# Tuning a nanobody against a Nocardioides SseB family protein

The starting design is a 122-residue nanobody set against an SseB family protein from Nocardioides, possibly just one domain of it. The structures and binding outcomes here all come from computation, and none has been measured.

Target: MIRDNAVLRSEIQLVHAGVADGESLVESLRRSELLVPSAADGAPLTTELDGVLWVLAFTSEQALAVYADARGAVTRSTYFLTLPGSLLQDVALPALGRPGGIAVDLGSAFPMLFPAAEPVVEAVA

Starting nanobody: QVQLVESGGGLVQAGGSLRLSCAASGRPQSIAIVGWFRQAPGKERDIVAAIVGPGNPPYYADSVKGRFTISRDNAKNTVYLQMNSLKPEDTAVYYCNAETGRKIDDGPKNSWGQGTQVTVSS

The two are predicted to dock like this:
Amino acid sequence: MIRDNAVLRSEIQLVHAGVADGESLVESLRRSELLVPSAADGAPLTTELDGVLWVLAFTSEQALAVYADARGAVTRSTYFLTLPGSLLQDVALPALGRPGGIAVDLGSAFPMLFPAAEPVVEAVA
Amino acid sequence: QVQLVESGGGLVQAGGSLRLSCAASGRPQSIAIVGWFRQAPGKERDIVAAIVGPGNPPYYADSVKGRFTISRDNAKNTVYLQMNSLKPEDTAVYYCNAETGRKIDDGPKNSWGQGTQVTVSS
């Protein structure tokens, strides 16, 4: 069963605290439901960090709201989708031309970047 | 909210074919993603196939590429999964789900349905 975000959030916090090396983070992301802010047509929103585009994802409505309040742009007339991280990685990233990866809980106390550049590239039919 | 009902499952011999249906009721809207998922006993629910907005090719998991086809009939408000060349490892409960988006504080997201059982005998 696809999990809620509690395992992913806990693992991210343990990595920030220096007590975990993050080996399970990608699998936890893939099994977690993420809140993905989207444009009116359903396209996931991105942000630029150091010249790299990242797809935005959040582990809670509160995390999304904190980010949106700080930026102003996400909350105007924009919806969010709730989808598994596996779908975000395997479908949304390729459809967007493969940006640099997924940025989780950006603007929070425990942000985490999940780069796309190292994963095995698979053909999508 | 959109209500989704899966149907079309059953028992089929290996090499056989089956077509699953996902009927939407209520108020279908701009659907960003609609997908078929499956869960075998003792395993996590995994994505099988998805339609990601208009203009994009459908997504398929590697294990089903070339055998399964997802399609949508807007007139019937129904999404299909055509499953050909079925294998025993395709045995699972199959679910459909659609994501239409919501705003912060809009209330609960769509829930999973009961699914439809597909059993492929060798």

Numbering runs sequentially along each chain, without an antibody scheme. The binder's CDR3 lies along a target strand: Arg102 pairs backbone to backbone with target Phe80, Glu99 hydrogen-bonds to the backbone of target Thr82, and Ile104 nestles against target Leu64, Ala65 and Phe80. Binder Ala32 and Ile33 in CDR1 cover target Leu81, Leu83 and Leu87, while Val52 and Tyr59 in CDR2 meet a target helix at Val91.

## Mutant 1

Think of Lys103→Pro, Ile104→Tyr and Asp105→Leu as a large predicted downgrade to binding. The original CDR3 residues touch target Tyr79, Leu64 and Glu61, respectively, but the mutant cannot be placed reliably. Proline restricts the backbone and tyrosine needs extra room, so either might disturb the loop.

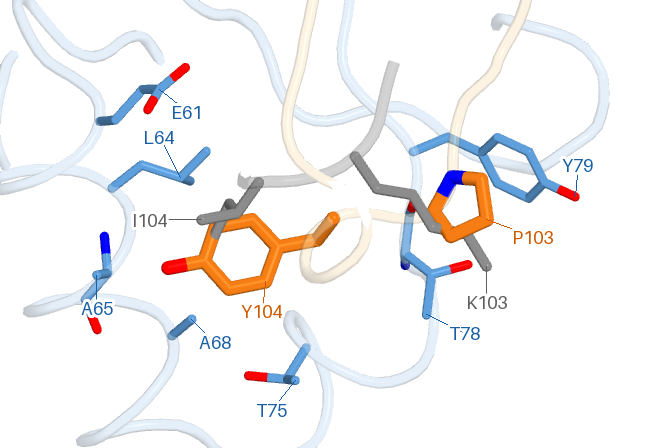
Ile104→Tyr and Lys103→Pro near target Leu64, Ala65 and Tyr79, with old side chains gray, new ones orange and target residues blue. Here and below, any dashes link polar atoms that lie close in one sampled model; some don't hold up in repeat predictions, and the text doesn't count them.

## Mutant 2

The Glu99→Thr, Gly101→Arg form is predicted to grip the target more tightly, and becomes the running best. Thr99 gives up the hydrogen bond to target Thr82 and sits against Leu81 and Leu83. Where glycine only grazed the surface, Arg101 hydrogen-bonds to target Ser38 and the Ala39 backbone and lies across Ala40, Tyr79 and Leu81.

The pose also shifts, bringing binder Phe37 onto target Pro84 and Leu87. Filling the space at position 101 plausibly helps, though the two mutations share the credit.

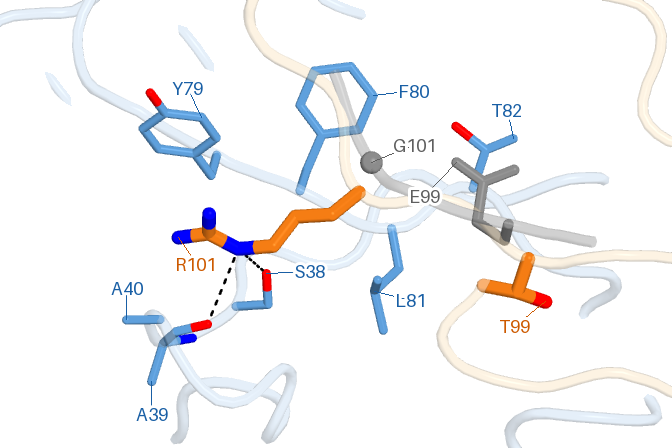
Gly101→Arg and Glu99→Thr beside target Ser38, Ala39, Tyr79 and Leu81.

## Mutant 3

Applied to the running best, Asn56→Arg, Arg101→Gly and Lys103→Arg are predicted to be severely detrimental to binding. No dependable binding arrangement emerges. Glycine removes the side chain that reached target Ser38 and Ala40, a plausible cause, although the changes near target Ala95 and Tyr79 could contribute.

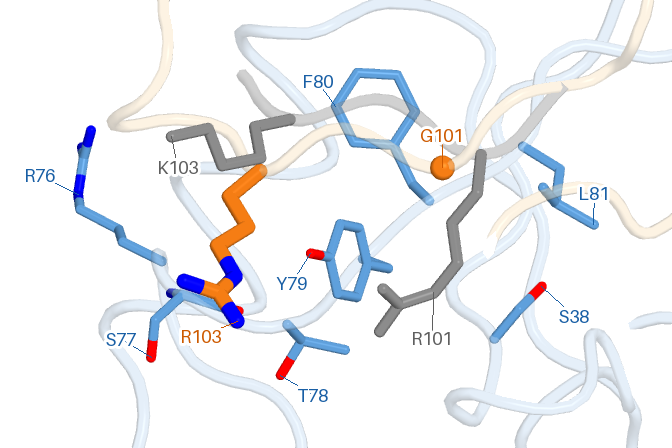
Arg101→Gly and Lys103→Arg near target Ser38, Tyr79 and Leu81.

## Mutant 4

Swapping in Thr99→Gln and Lys103→Arg is expected to leave a weaker binder. Gln99 hydrogen-bonds to the target's Thr82 backbone but loses threonine's contacts with Leu81 and Leu83. Arg103 keeps target Tyr79 and adds Arg76. Binder Ile33, Ala50 and Trp112 also lose nonpolar contacts, which may outweigh the new bond.

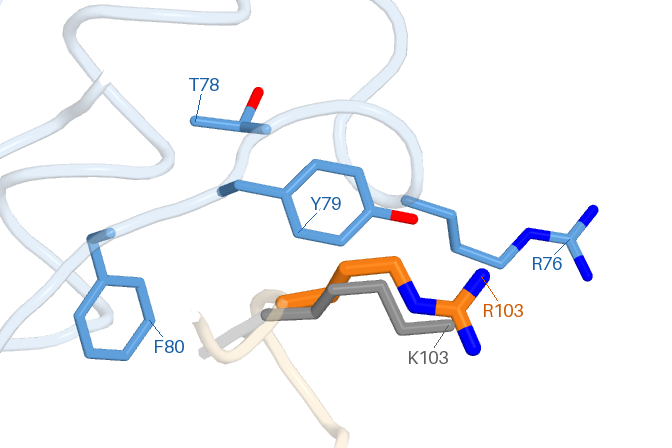
Lys103→Arg beside target Arg76 and Tyr79.

## Mutant 5

The Lys103→Trp, Asp105→Tyr mutant's predicted grip is far looser than the running best's. Two bulky rings replace charged CDR3 residues beside target Tyr79 and Glu61, and the docking becomes uncertain. Removing the like-charge pairing of binder Asp105 with target Glu61 sounds attractive, but is not enough in this combination.

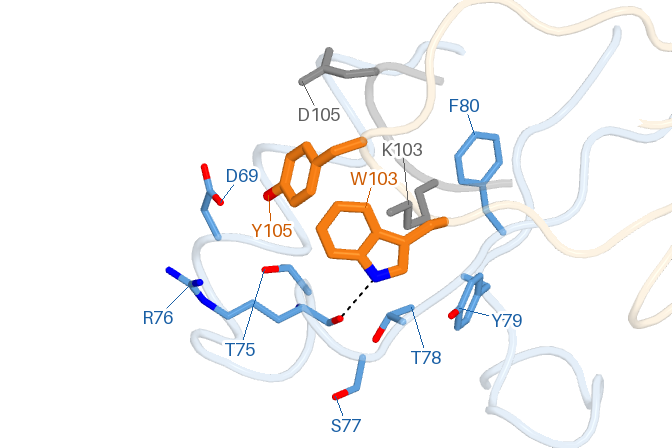
Lys103→Trp and Asp105→Tyr near target Arg76 and Tyr79.

## Mutant 6

Think of Asn56→Met with Ser111→Ile as a predicted downgrade. Met56 in CDR2 rests on target Ala95, which asparagine only brushed. However, Ile111 lacks the hydroxyl that bonded to target Glu33, and binder Ile33 and Phe37 lose hold of target Leu87. The gain at Ala95 apparently cannot cover those losses.

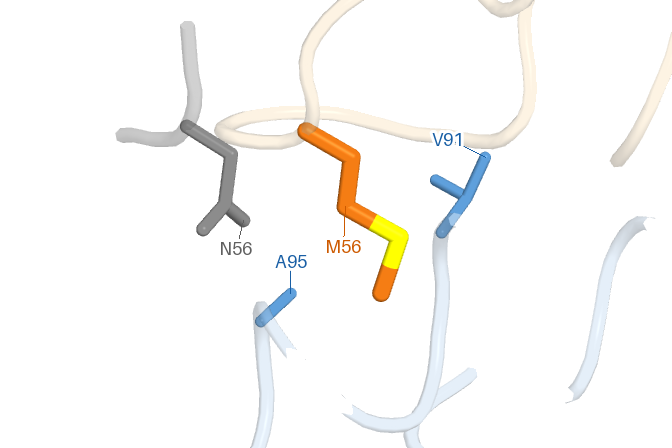
Asn56→Met beside target Val91 and Ala95.

## Mutant 7

The Ile104→Phe, Ser111→Thr form is modelled as gripping about as tightly, so the running best stays. Phe104 keeps target Leu64 and Ala65, trading Thr75 for Glu61 and Phe80. Thr111 fails to retain the hydrogen bond to target Glu33. The site at 104 seems to accept a larger hydrophobe, though a gain and a loss could be cancelling.

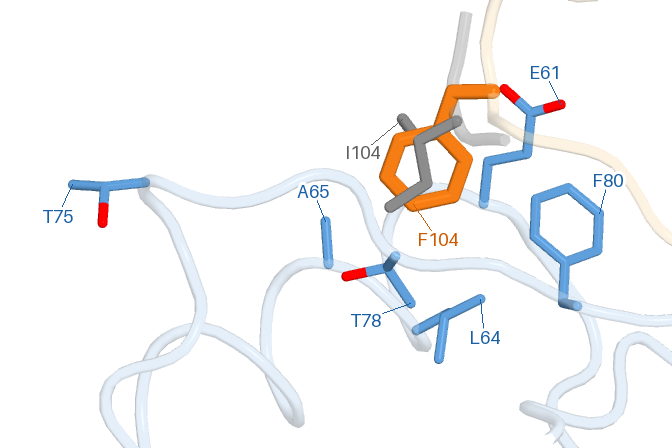
Ile104→Phe among target Glu61, Leu64, Ala65 and Phe80.

## Mutant 8

Together, Tyr59→Phe, Thr100→Glu and Ile104→Ser are predicted to be highly detrimental, with no trustworthy complex. Small, polar serine is a poor substitute for isoleucine against target Leu64 and Ala65. Still, the mutant also removes a hydroxyl near target Asp90 and adds a charge near Phe80, so the cause remains open.

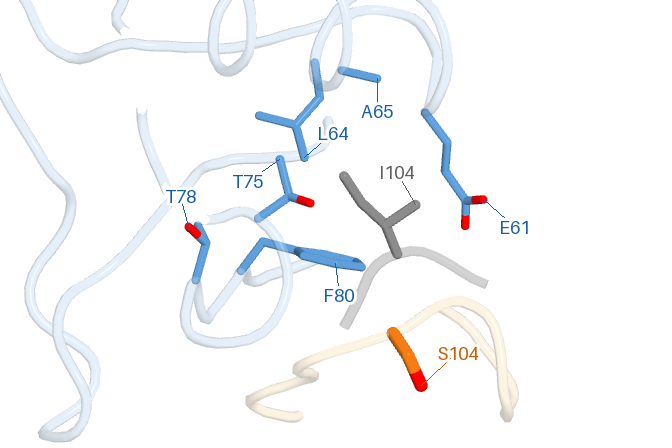
Ile104→Ser near target Leu64, Ala65 and Thr75.

## Mutant 9

Swapping in Asn56→His and Tyr59→Gln should weaken binding, according to the prediction. His56 gains contact with target Ala95, while Gln59 keeps Val91 but loses Asp90. Tyrosine's broad ring probably covers this target helix better than a flexible amide does.

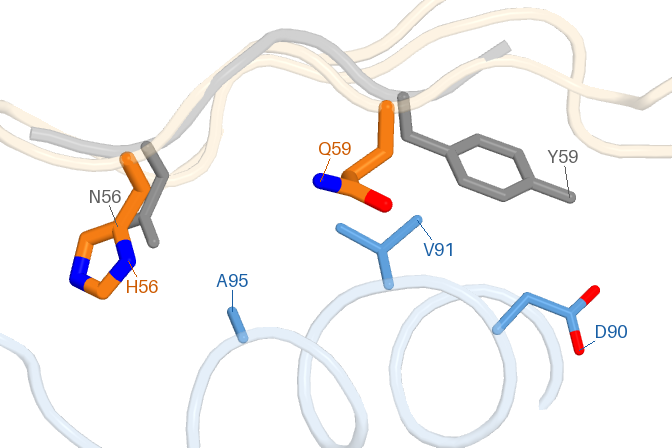
Tyr59→Gln and Asn56→His along target Asp90, Val91 and Ala95.

## Mutant 10

With Thr99→His, Thr100→Phe and Lys109→Thr, the computed grip is looser. His99 bonds to the target's Thr82 backbone and touches Leu83, Pro84 and Leu87, but leaves Leu81. Phe100 hardly reaches the target despite its size, and position 109 has no lasting contact before or after. Binder Phe37 loses target Pro84 and binder Val52 loses Val91, suggesting that local gains cost fit elsewhere.

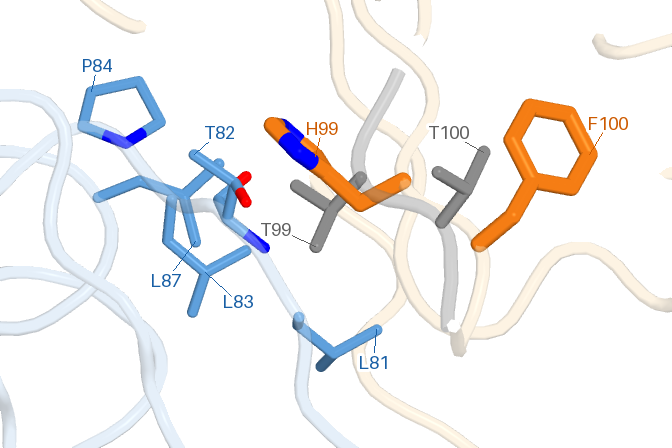
Thr99→His and Thr100→Phe along target Leu81, Thr82, Leu83 and Pro84.

## Mutant 11

Think of Pro57→Leu, Thr99→Gln and Lys103→Pro as a steep predicted downgrade. Binder Pro57 had no steady target contact, Thr99 touched target Leu81 and Leu83, and Lys103 leaned on target Tyr79. As in mutant 1, a design with Pro103 finds no convincing placement. Proline may distort the backbone beside the strand pairing, but it is never changed alone.

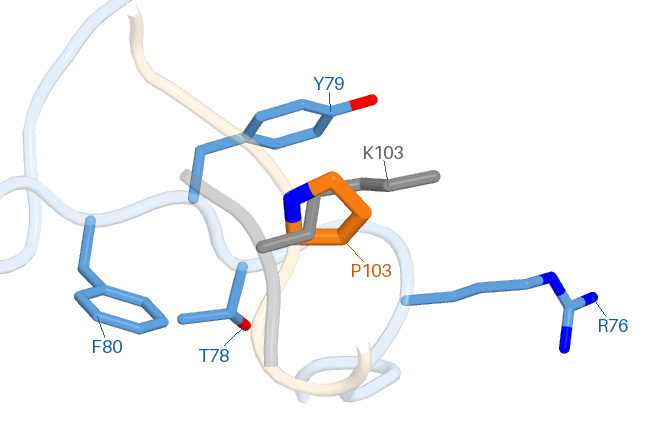
Lys103→Pro near target Thr78, Tyr79 and Phe80.

## Mutant 12

The Tyr59→Leu, Arg101→Lys, Asp105→Leu form is predicted to grip much less tightly, and its position on the target is unresolved. Lysine keeps the charge but lacks the flat, branched tip of arginine, which bonded to the target's Ser38 loop. The ring against target Asp90 and Val91 and the acid near Glu61 go too, so no single mutation can be blamed.

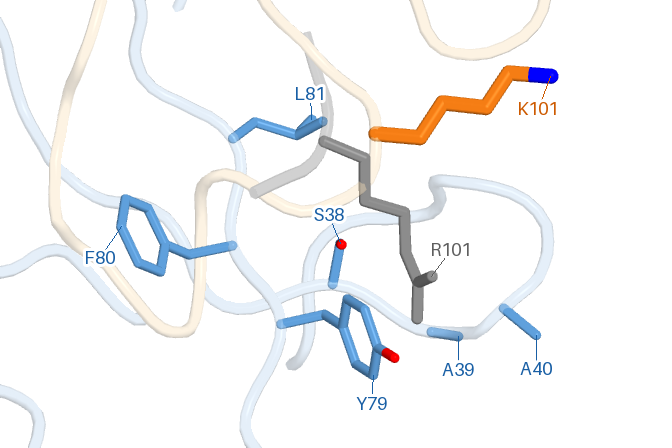
Arg101→Lys near target Ser38, Ala39 and Tyr79, with the mutant laid onto the earlier design's pose.

## Mutant 13

Applied together, Asn97→Gln, Arg101→Asn and Ser111→Ala are predicted to be detrimental. Asn101 preserves the bonds to target Ser38 and Ala39 and adds one to the Ala40 backbone. The cost may lie elsewhere in CDR3: Gln97 loses close contact with target Pro84, and both Ala111 and neighboring Trp112 lose their bonds to target Glu33.

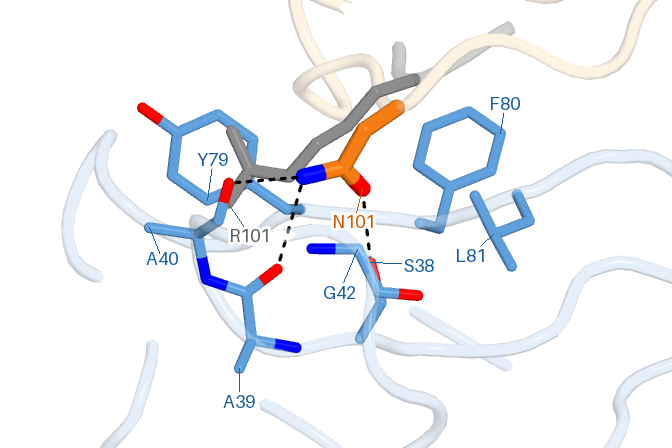
Arg101→Asn beside target Ser38, Ala39, Ala40 and Gly42.

## Mutant 14

Swapping in Pro54→Lys, Arg101→Pro and Lys103→Arg gives a stronger predicted binder and a new running best. Pro101 forgoes arginine's hydrogen bonds yet still fits against target Ala40, Tyr79 and Leu81. Arg103 stays on target Tyr79, and position 54 remains without steady contact. Binder Asp105 loses both its backbone bond to target Glu61 and their like-charge encounter.

The contacts alone do not explain the gain. Proline may stiffen CDR3 in a useful shape, but that is an inference from a triple mutant.

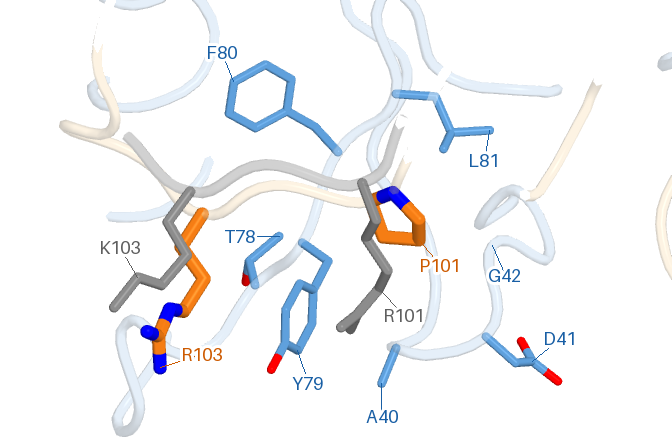
Arg101→Pro and Lys103→Arg against target Ala40, Tyr79 and Leu81.

## Mutant 15

With Val52→Phe and Thr100→Gly, the predicted grip is tighter, and both mutations join the running best. Valine touched target Val91 and Ala95, whereas Phe52 reaches a nonpolar patch formed by target Pro44, Ala92, Ala95 and Leu96. CDR1 gains too, with Ala32 meeting target Gly42 and Ile33 meeting Leu83 and Val91.

Position 100 only skims the target either way. The aromatic ring is the more obvious explanation, though glycine could help CDR3 settle.

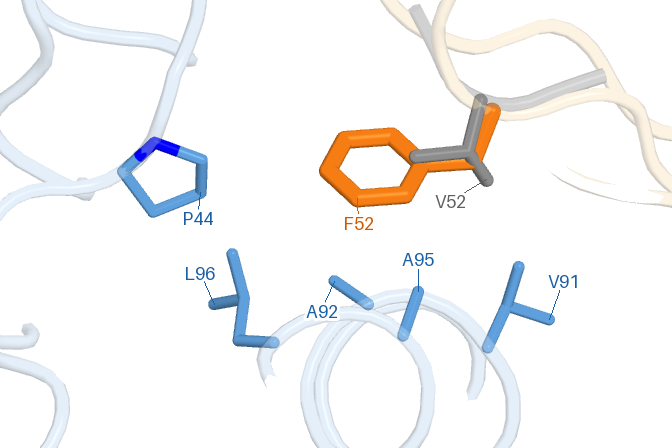
Val52→Phe among target Pro44, Ala92, Ala95 and Leu96.

## Mutant 16

Think of Thr99→Glu with Pro101→Tyr as a major predicted downgrade. In the running best, Thr99 now bonds to the target's Thr82 backbone, and Glu99 loses that bond. Tyr101 spreads over target Ser38, Gly42 and Tyr79 through Leu81, but CDR1's newly gained contacts disappear. The larger side chains may be holding the binder away from its close fit.

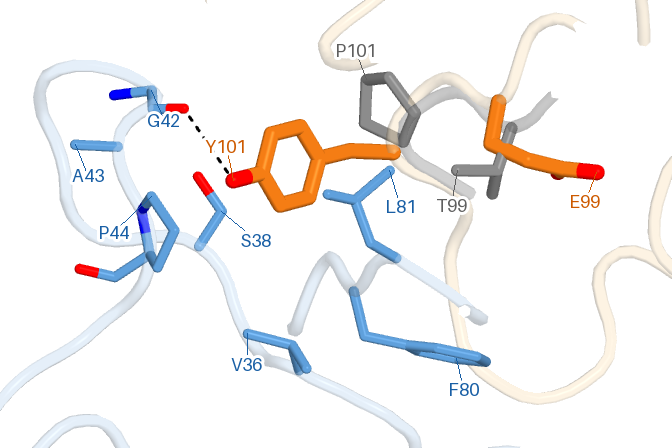
Pro101→Tyr and Thr99→Glu near target Ser38, Gly42, Phe80 and Leu81.

## Mutant 17

The Pro57→Leu, Thr99→Gln form is predicted to grip about as tightly, and is not carried forward. Leu57 gains contact with target Val91, while Gln99 keeps the Thr82 bond and adds target Leu81. The pose shifts: binder Glu44 and Asp46 form salt bridges with target Arg3, but binder Ile33 leaves target Leu87 and Val91. These changes appear to balance.

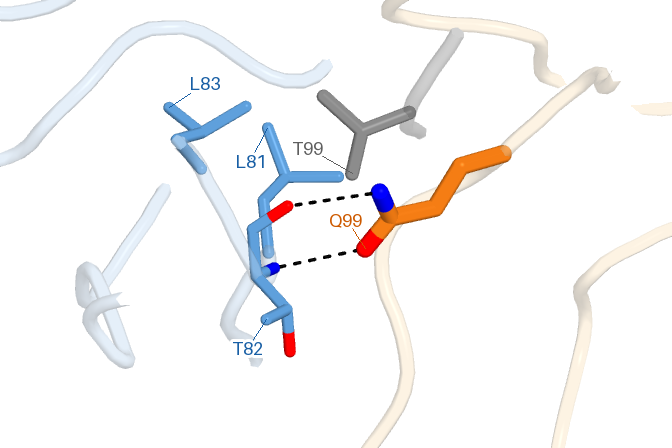
Thr99→Gln beside target Leu81, Thr82 and Leu83.

## Mutant 18

Applied to the running best, Thr99→Gln and Asp105→Gly are predicted to be detrimental. Gln99 retains the bond to target Thr82 and touches Leu83, while binder Ile33 loses Leu83. Where aspartate only brushed target Arg76, Gly105 makes a backbone bond to Glu61, and binder Ile104 gains contacts as well. The contacts do not clearly explain the decline, though glycine's flexibility may carry a cost.

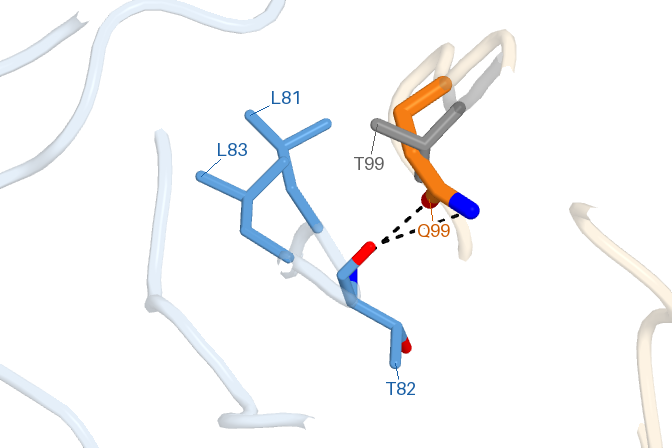
Thr99→Gln next to target Leu81, Thr82 and Leu83.

## What this target wants

The best design is mutant 15, which carries Val52→Phe, Pro54→Lys, Glu99→Thr, Thr100→Gly, Gly101→Pro and Lys103→Arg relative to the start. Its predicted binding is far better than the starting design's, although confidence in its interface is only moderate.

Final nanobody: QVQLVESGGGLVQAGGSLRLSCAASGRPQSIAIVGWFRQAPGKERDIVAAIFGKGNPPYYADSVKGRFTISRDNAKNTVYLQMNSLKPEDTAVYYCNATGPRRIDDGPKNSWGQGTQVTVSS

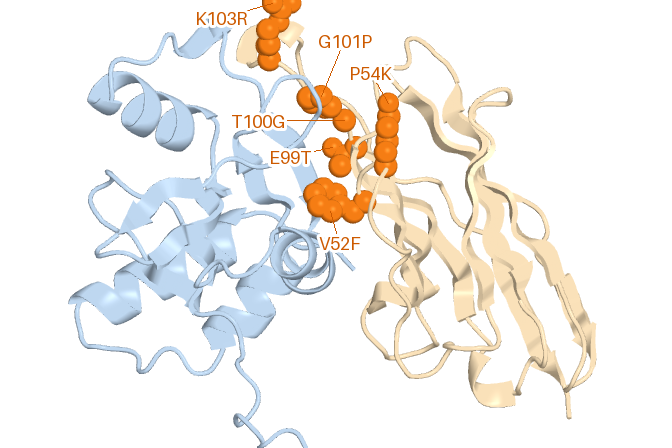
The whole final complex, with the target pale blue, the binder pale orange and side chains that differ from the start as orange spheres.

The predictions favor a CDR3 that follows the target's strand, with binder Arg102 paired to the Phe80 backbone and a compact Thr99 bonded to Thr82. They favor a snug proline at binder position 101 against target Ala40, Tyr79 and Leu81, a long basic residue at 103 over target Tyr79, and a hydrophobe at 104 against target Leu64.

Across the target's nonpolar surface, they favor binder Ile33 and Phe37 on Leu87, Phe52 in the patch around Leu96, and Tyr59 over Asp90 and Val91. At the rim, binder Glu44 pairs with target Arg31 and binder Trp112 bonds to target Glu33.

They disfavor designs with proline at binder position 103, large hydrophobes at 105, or substitutes for Tyr59, and longer side chains at 99 never improve on threonine. Since every mutant combines mutations, these preferences are tentative. The recurring warning is that a new local contact often comes with lost nonpolar contacts elsewhere, so check the whole interface after each change.